# A nanobody against a fungal acylphosphatase

The target, an acylphosphatase from Tremellomycetes: MPHDTMELITFKVTGVVQGVSFRYYTQREALSLGLRGWCHNHPDESVEGVAVGDKDEIAQFTKYLHRGPKYAQVAHVDVVKVAQPSEAQIAEAMGEGSGDRQFEIRRWRG

The starting nanobody: QVQLVESGGGLVQVGGSLRLSCVVSGSIFSLGVMGWYRQAPGKRREMVADITSSDRISYAGSVKGRFTISRDNAKKTSYLQMNNVKPEDTGVYYCRLLLASEYWGQGTQVTVSS

Co-folded model of the target and the binder:
């Protein structure tokens, strides 16, 4: 059980996805699925982020990303997936050493 | 330890061409979204071009038709071909990789002279 079914994804969602509470509902979905990660609004008008958790919950989360909240119009979802990520890969993805920090909404600082 | 190193910057005359390269090195598990950004002194860093892991490409409006982004996955390299350059293209050009984390190069200076 530990991390042999774990997945880490990097995602980028394009379309009409900013100014429609996309990050808020993405956070809610991630938390309800027990996923850790973060997302931010990017200057190219996309929503980007990472999520880590069990492969089944990652699959459900990815379906949500393709749908989005009520007023979003999702054009594309680009996903890069790592199966069975190491503890080091997870720590780097989360950035801060927050341990059990859930799913965070961040500001792009680029 | 992921590192991004840009090269190919320099002085170029208005209307000329220049090609920038960004080599990704270190312990990475895949290539994600690669991009090029630029910053003039006192201004915000702005997106120039992105290419996703599925080869979907986006350009800033100010460079469409003049600049081309590409990637060579075997060499872990992204390229920005800059054609018909203009004075407003002057700035420091940064390579970006989004893959589990956001990685940036140290930048390469492009100066467009008349």
């Amino acid at each position: 059980m530990p991390h042999d079914t774990m997945e880490l994804i990097t995602f980028k969602v394009t379309g009409v996805v900013q100014g429609v509470s996309f990050r808020y509902y993405t956070q809610r979905e991630a938390l309800s699925l027990g996923l850790r990660g973060w997302c931010h609004n990017h200057p190219d008008e996309s929503v980007e982020g990472v999520a880590v958790g069990d492969k089944d919950e990652i699959a459900q989360f990815t379906k949500y990303l393709h749908r989005g909240p009520k007023y979003a119009q999702v054009a594309h979802v680009d996903v890069v997936k790592v199966a069975q990520p190491s503890e080091a890969q997870i720590a780097e993805a989360m950035g801060e050493g927050s341990g059990d920090r859930q799913f965070e909404i961040r500001r792009w600082r680029g | 330890q992921v590192q991004l190193v840009e090269s190919g910057g320099g002085l170029v005359q208005v209307g000329g061409s220049l090609r920038l390269s960004c080599v990704v090195s270190g312990s990475i598990f895949s290539l994600g979204v690669m991009g090029w950004y630029r910053q003039a002194p006192g201004k915000r860093r702005e997106m120039v071009a992105d290419i996703t892991s599925s080869d979907r490409i986006s350009y800033a409006g100010s460079v469409k038709g003049r600049f081309t982004i590409s990637r060579d996955n075997a060499k872990k390299t992204s390229y920005l071909q800059m054609n018909n350059v203009k004075p407003e293209d002057t700035g420091v050009y940064y390579c970006r990789l989004l893959l589990a984390s956001e990685y940036w190069g140290q930048g390469t200076q492009v100066t467009v002279s008349s």

The site runs across the target's strands, including T10, K12, H42, E48 and D78. It also takes in a helix bearing E92 and loop residues such as D44 and W108. Numbering is sequential along each chain rather than by an antibody scheme. All structures and binding outcomes here are computed, and none has been tested by experiment.

Each candidate is made from the best design so far, called the reference, and compared with it. Substitutions are always in the binder.

## Near the target's helix and W108

Y103H changes a CDR3 tyrosine that lies against the target's E92 and hydrogen-bonds to it. Does predicted binding go down?

No, it goes up, and this candidate becomes the reference. H103 only grazes E92, so the contacts do not explain the gain.

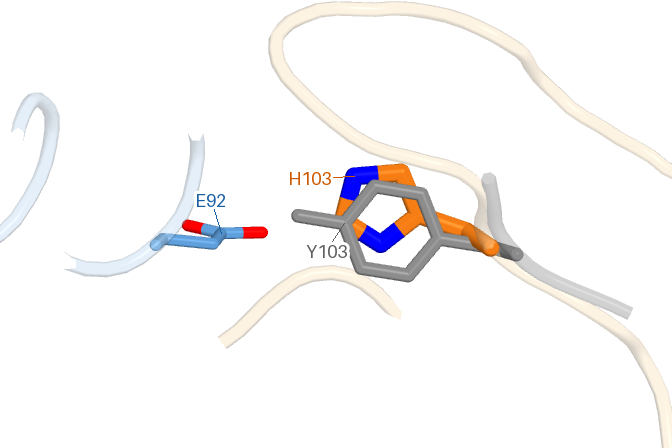
Y103H beside the target's E92, with the old side chain gray, the new one orange and target residues blue, as in all close-ups. Throughout, dashed lines are the polar contacts of just the one model drawn; the description keeps to bonds found in a majority of the models.

F29I/E102Q alters F29 in CDR1, which brushes the target's V82, and E102 in CDR3, which hydrogen-bonds to W108 but sits near the target's negative E48. Is the candidate expected to keep, gain or lose binding?

It is likely to gain, and both substitutions are carried forward. I29 lightly touches K81 and V82, while Q102 skims H40, W108 and R109. The binder's R96 now rests on W108, though its M47 leaves D44. Relief of repulsion from E48 is a plausible reason, but neither substitution is tested alone.

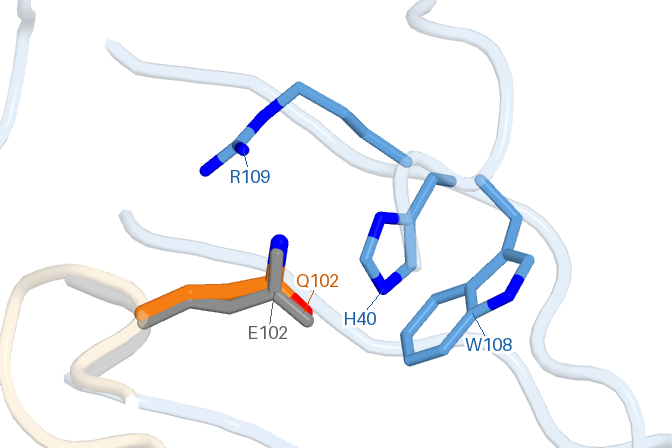
E102Q with the target's H40, W108 and R109.

## Across the strands

S54K/S58R replaces two CDR2 serines: S54 hydrogen-bonds to the target's D78, and S58 just reaches D44. Is predicted binding up, down or flat?

Far down. K54 loses the hydrogen bond, and R58 forms a salt bridge with D44 but comes close to the positive K12. The binder shifts, making new contacts with the helix while its D50 loses a salt bridge to K12. Either substitution could be responsible.

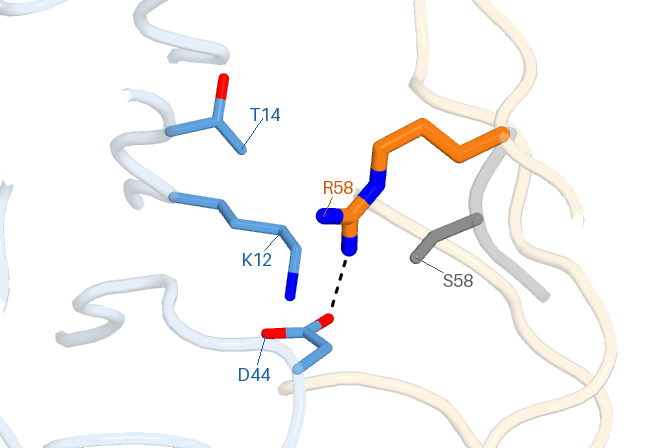
S58R with the target's K12, T14 and D44.

R96L removes a CDR3 arginine that forms a salt bridge with the target's E48 and leans on W108. Do the predictions make it a priority?

No, predicted binding falls sharply, and the binder cannot be placed reliably. Leucine is shorter and uncharged, so the missing salt bridge is a likely cause.

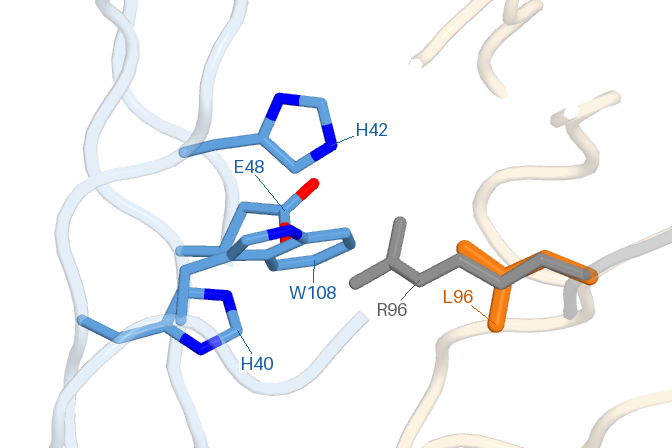
R96L laid onto the reference pose, with the target's H40, H42, E48 and W108.

L99S trims a CDR3 leucine that rests against the target's V80. Does modelled binding drop?

No, it rises, and this is the new reference. The backbone of S99 takes over from A100 in hydrogen-bonding to the target's T10. Elsewhere, I29 meets Q89, M47 returns to D44 and R56 forms a salt bridge with D78. The smaller residue may let the loop settle better against the strand.

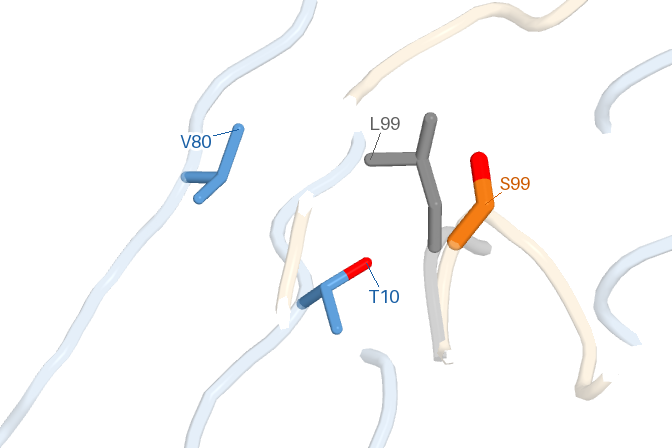
L99S with the target's T10 and V80.

D50W replaces a CDR2 aspartate that pairs with the target's K12 but lies near the negative D44 and E48. Should we expect binding to be kept, gained or lost?

A large loss is predicted. W50 presses against K12 and D44 and hydrogen-bonds to D44, but the salt bridge is gone. So are the M47 contact with D44 and the hydrogen bonds from R56 to H76 and S101 to E92. The charge pair seems worth its acidic surroundings, though the bulk of tryptophan may also hurt.

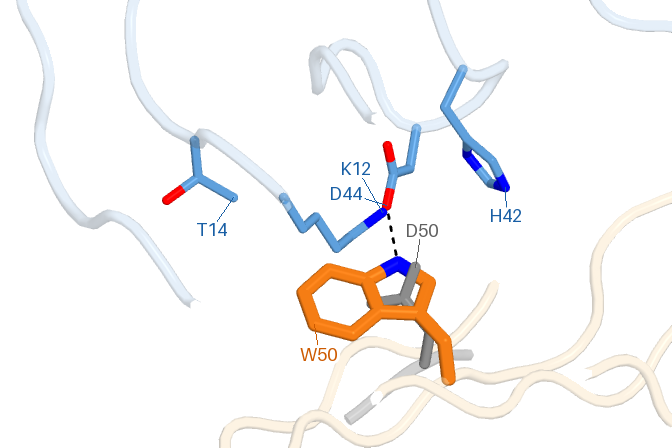
D50W with the target's K12, T14, H42 and D44.

S54K, this time alone, replaces the serine that hydrogen-bonds to the target's D78. Up, down or flat for predicted binding?

Steeply down, with no dependable pose. Lysine looks like a natural partner for aspartate, but it is probably too long to stand in for serine at such close range. This substitution could by itself account for the earlier S54K/S58R result.

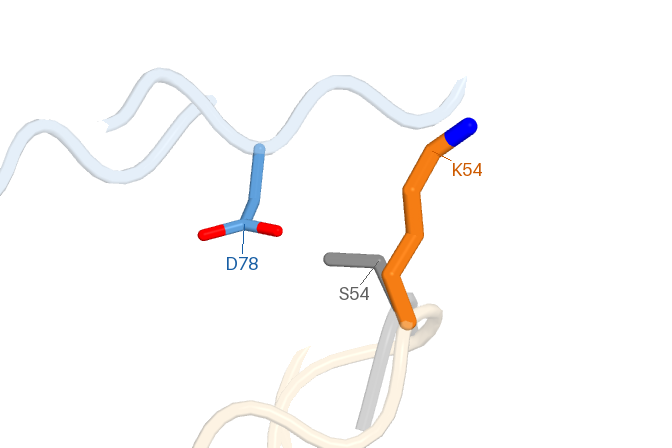
S54K laid onto the reference pose, with the target's D78.

## Beside V80, D44 and E92

L31I moves the branch point of a CDR1 side chain that only brushes the target's V80. Does it deserve priority?

Not particularly: predicted binding is about the same, and the reference stays. I31 touches V80 just as lightly, and A100 picks up a contact with E92. A conservative swap at so marginal a contact probably has little to disturb.

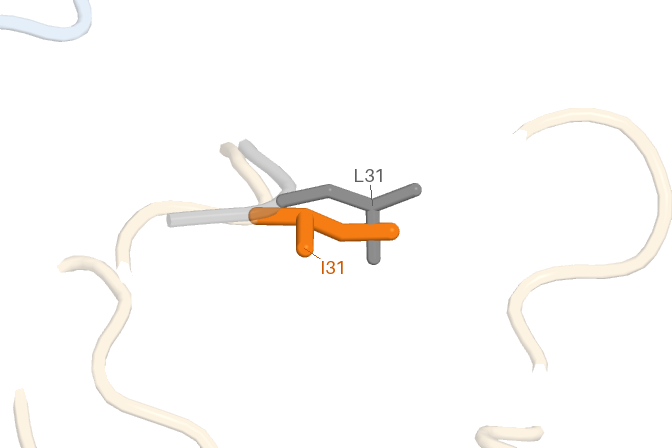
L31I, with no target residue close enough to be drawn.

S58T/S101R changes S58, at the fringe of the target's D44, and S101 in CDR3, which hydrogen-bonds to E92. Does computed binding decline?

No, it stays roughly level, and neither substitution is kept. T58 still only grazes D44. R101 lies along E92 and forms a salt bridge, but H103 loses the hydrogen bond it makes to that glutamate in the reference. One interaction may simply replace another.

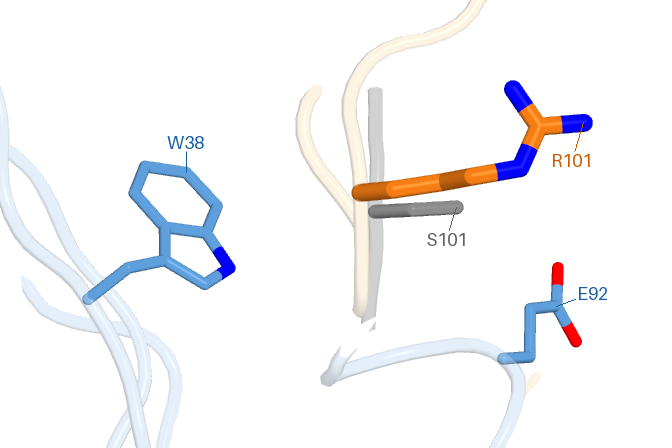
S101R with the target's W38 and E92.

L31P/S58G alters two residues in faint contact with the target, at V80 and D44 respectively. Is binding predicted to hold, improve or weaken?

It is predicted to weaken greatly, and no trustworthy pose emerges. Proline restricts the backbone and glycine loosens it, so the cause may lie in the binder's own shape. Their effects cannot be separated here.

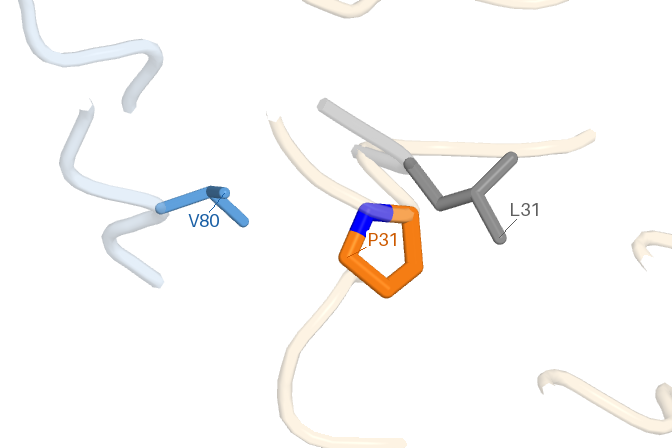
L31P laid onto the reference pose, with the target's V80.

## Around E48 and K12

L98V shortens a CDR3 leucine that nestles against the target's T10, W38 and E48. Which way does predicted binding move, if at all?

Far down. V98 keeps only a light touch on T10, and the neighbouring S99 loses its backbone hydrogen bond. Valine apparently lacks the reach to fill this space and support the loop.

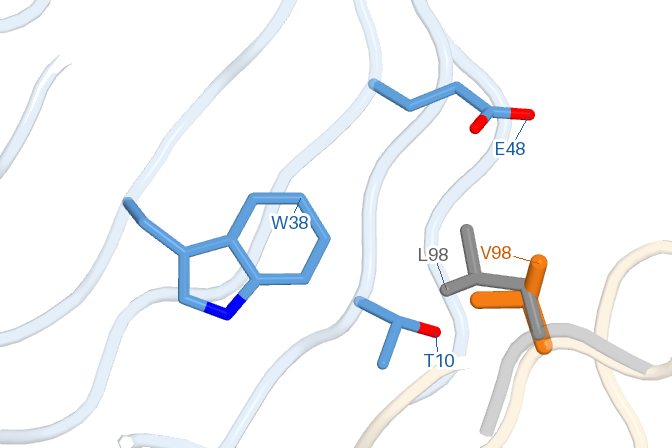
L98V with the target's T10, W38 and E48.

R96Y puts an aromatic ring in place of the arginine that contacts the target's E48 and W108. Is this a candidate to prioritize?

No, predicted binding drops heavily and the pose is uncertain. Tyrosine could in principle stack on W108 or donate a hydrogen bond, but it cannot supply the charge that E48 seems to need.

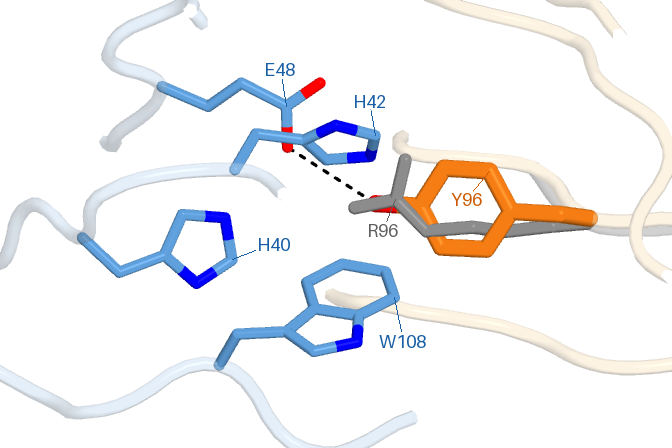
R96Y with the target's H40, H42, E48 and W108.

R96E/S101T reverses the charge facing the target's E48 and adds a methyl group to the serine bonded to E92. Is predicted binding reduced?

Yes, by a wide margin. E96 makes no lasting contact with the target, T101 hardly reaches E92, and S99 loses its bond to T10. Given the other results at position 96, the charge reversal is the main suspect, although S101T may contribute.

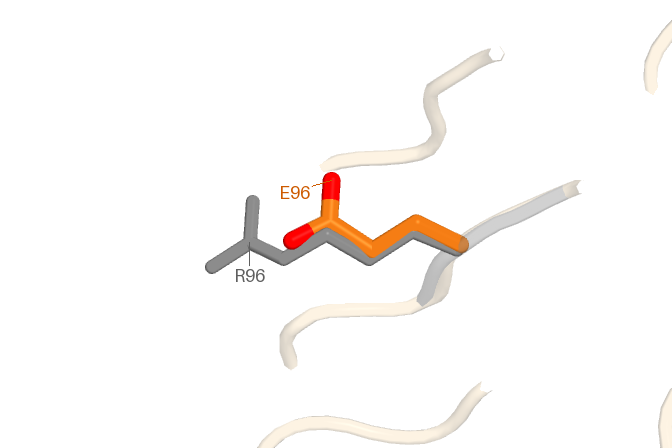
R96E, with the reference binder laid onto the new pose and no target residue close enough to be drawn.

S58Y puts a large ring where serine just reaches the target's D44. Is the expectation that binding is kept, gained or lost?

Lost, though less severely than in the other predicted declines. Y58 lies against K12 and T14 and hydrogen-bonds to T14. D50 gains a bond to H42 and A100 meets L8, but R56 loses its salt bridge to D78. The new contacts apparently do not repay that disturbance.

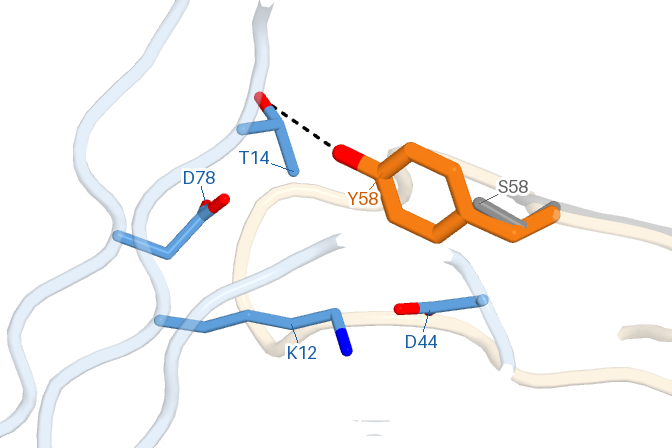
S58Y with the target's K12, T14, D44 and D78.

R96M/A100V replaces the arginine at the target's E48 and W108 and enlarges a CDR3 alanine that sits against A93. Is modelled binding higher, lower or level?

Much lower, without a reliable placement. Methionine is long and flexible but uncharged, which fits the pattern at position 96. Valine might crowd the helix, but this pair cannot show that.

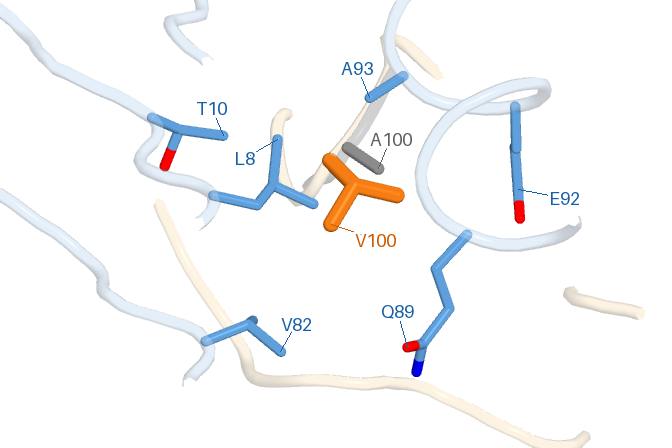
A100V with the target's L8, T10, V82, Q89, E92 and A93.

R96Q offers a neutral amide in place of the arginine that pairs with the target's E48 and rests on W108. Should it be high on the list to make?

No, predicted binding is far weaker, and the binder again finds no settled pose. Hydrogen-bonding ability alone seems insufficient without arginine's charge and reach.

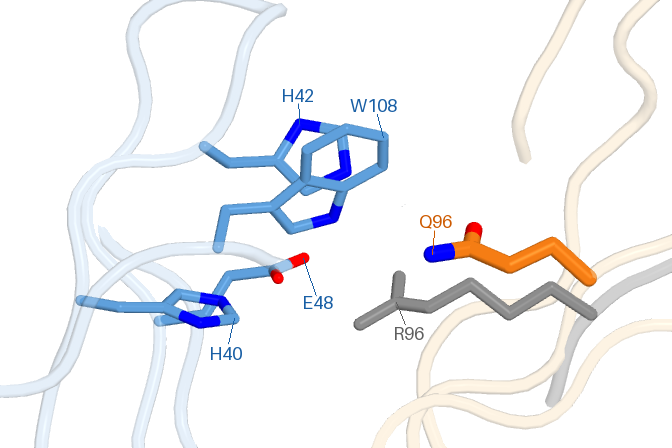
R96Q with the target's H40, H42, E48 and W108.

## What the target wants

The best design carries F29I/L99S/E102Q/Y103H. Its interface is modelled with confidence, and it is predicted to bind far better than the start.

Its sequence: QVQLVESGGGLVQVGGSLRLSCVVSGSIISLGVMGWYRQAPGKRREMVADITSSDRISYAGSVKGRFTISRDNAKKTSYLQMNNVKPEDTGVYYCRLLSASQHWGQGTQVTVSS

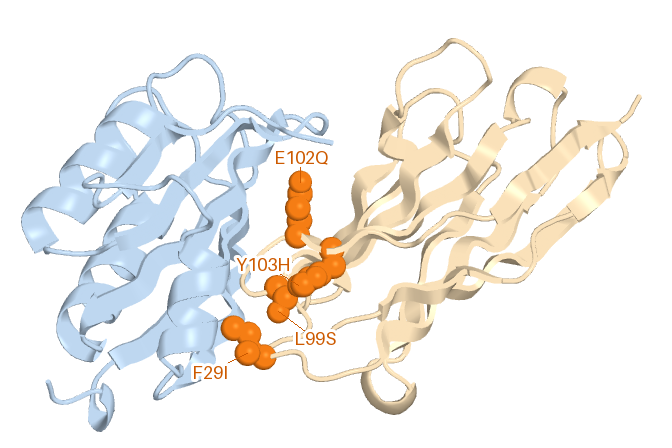
The final complex, with the target pale blue, the binder pale orange and side chains that differ from the start as orange spheres.

The predictions favor arginine at binder position 96, paired with the target's E48 and resting on W108; every candidate lacking it fares much worse. They also favor leucine at 98 against T10, W38 and E48, aspartate at 50 opposite K12, and a small hydrogen-bonding serine at 54 beside D78. The binder's T52 and R56 also engage D78, while framework residues Y37 and W104 lie against W108, though these are never varied.

Around that core, the predictions prefer serine to leucine at 99 and histidine to tyrosine at 103, where the final model shows a hydrogen bond to E92. Isoleucine at 29 and neutral glutamine at 102 are supported only as a pair. L31I and S58T/S101R are tolerated without benefit.

The predictions argue against removing the charge at 96, shortening 98, putting long or bulky side chains at 50, 54 or 58, and combining proline at 31 with glycine at 58. On this surface, a new contact seems to be worth little if it displaces an existing salt bridge or hydrogen bond without a net gain in fit.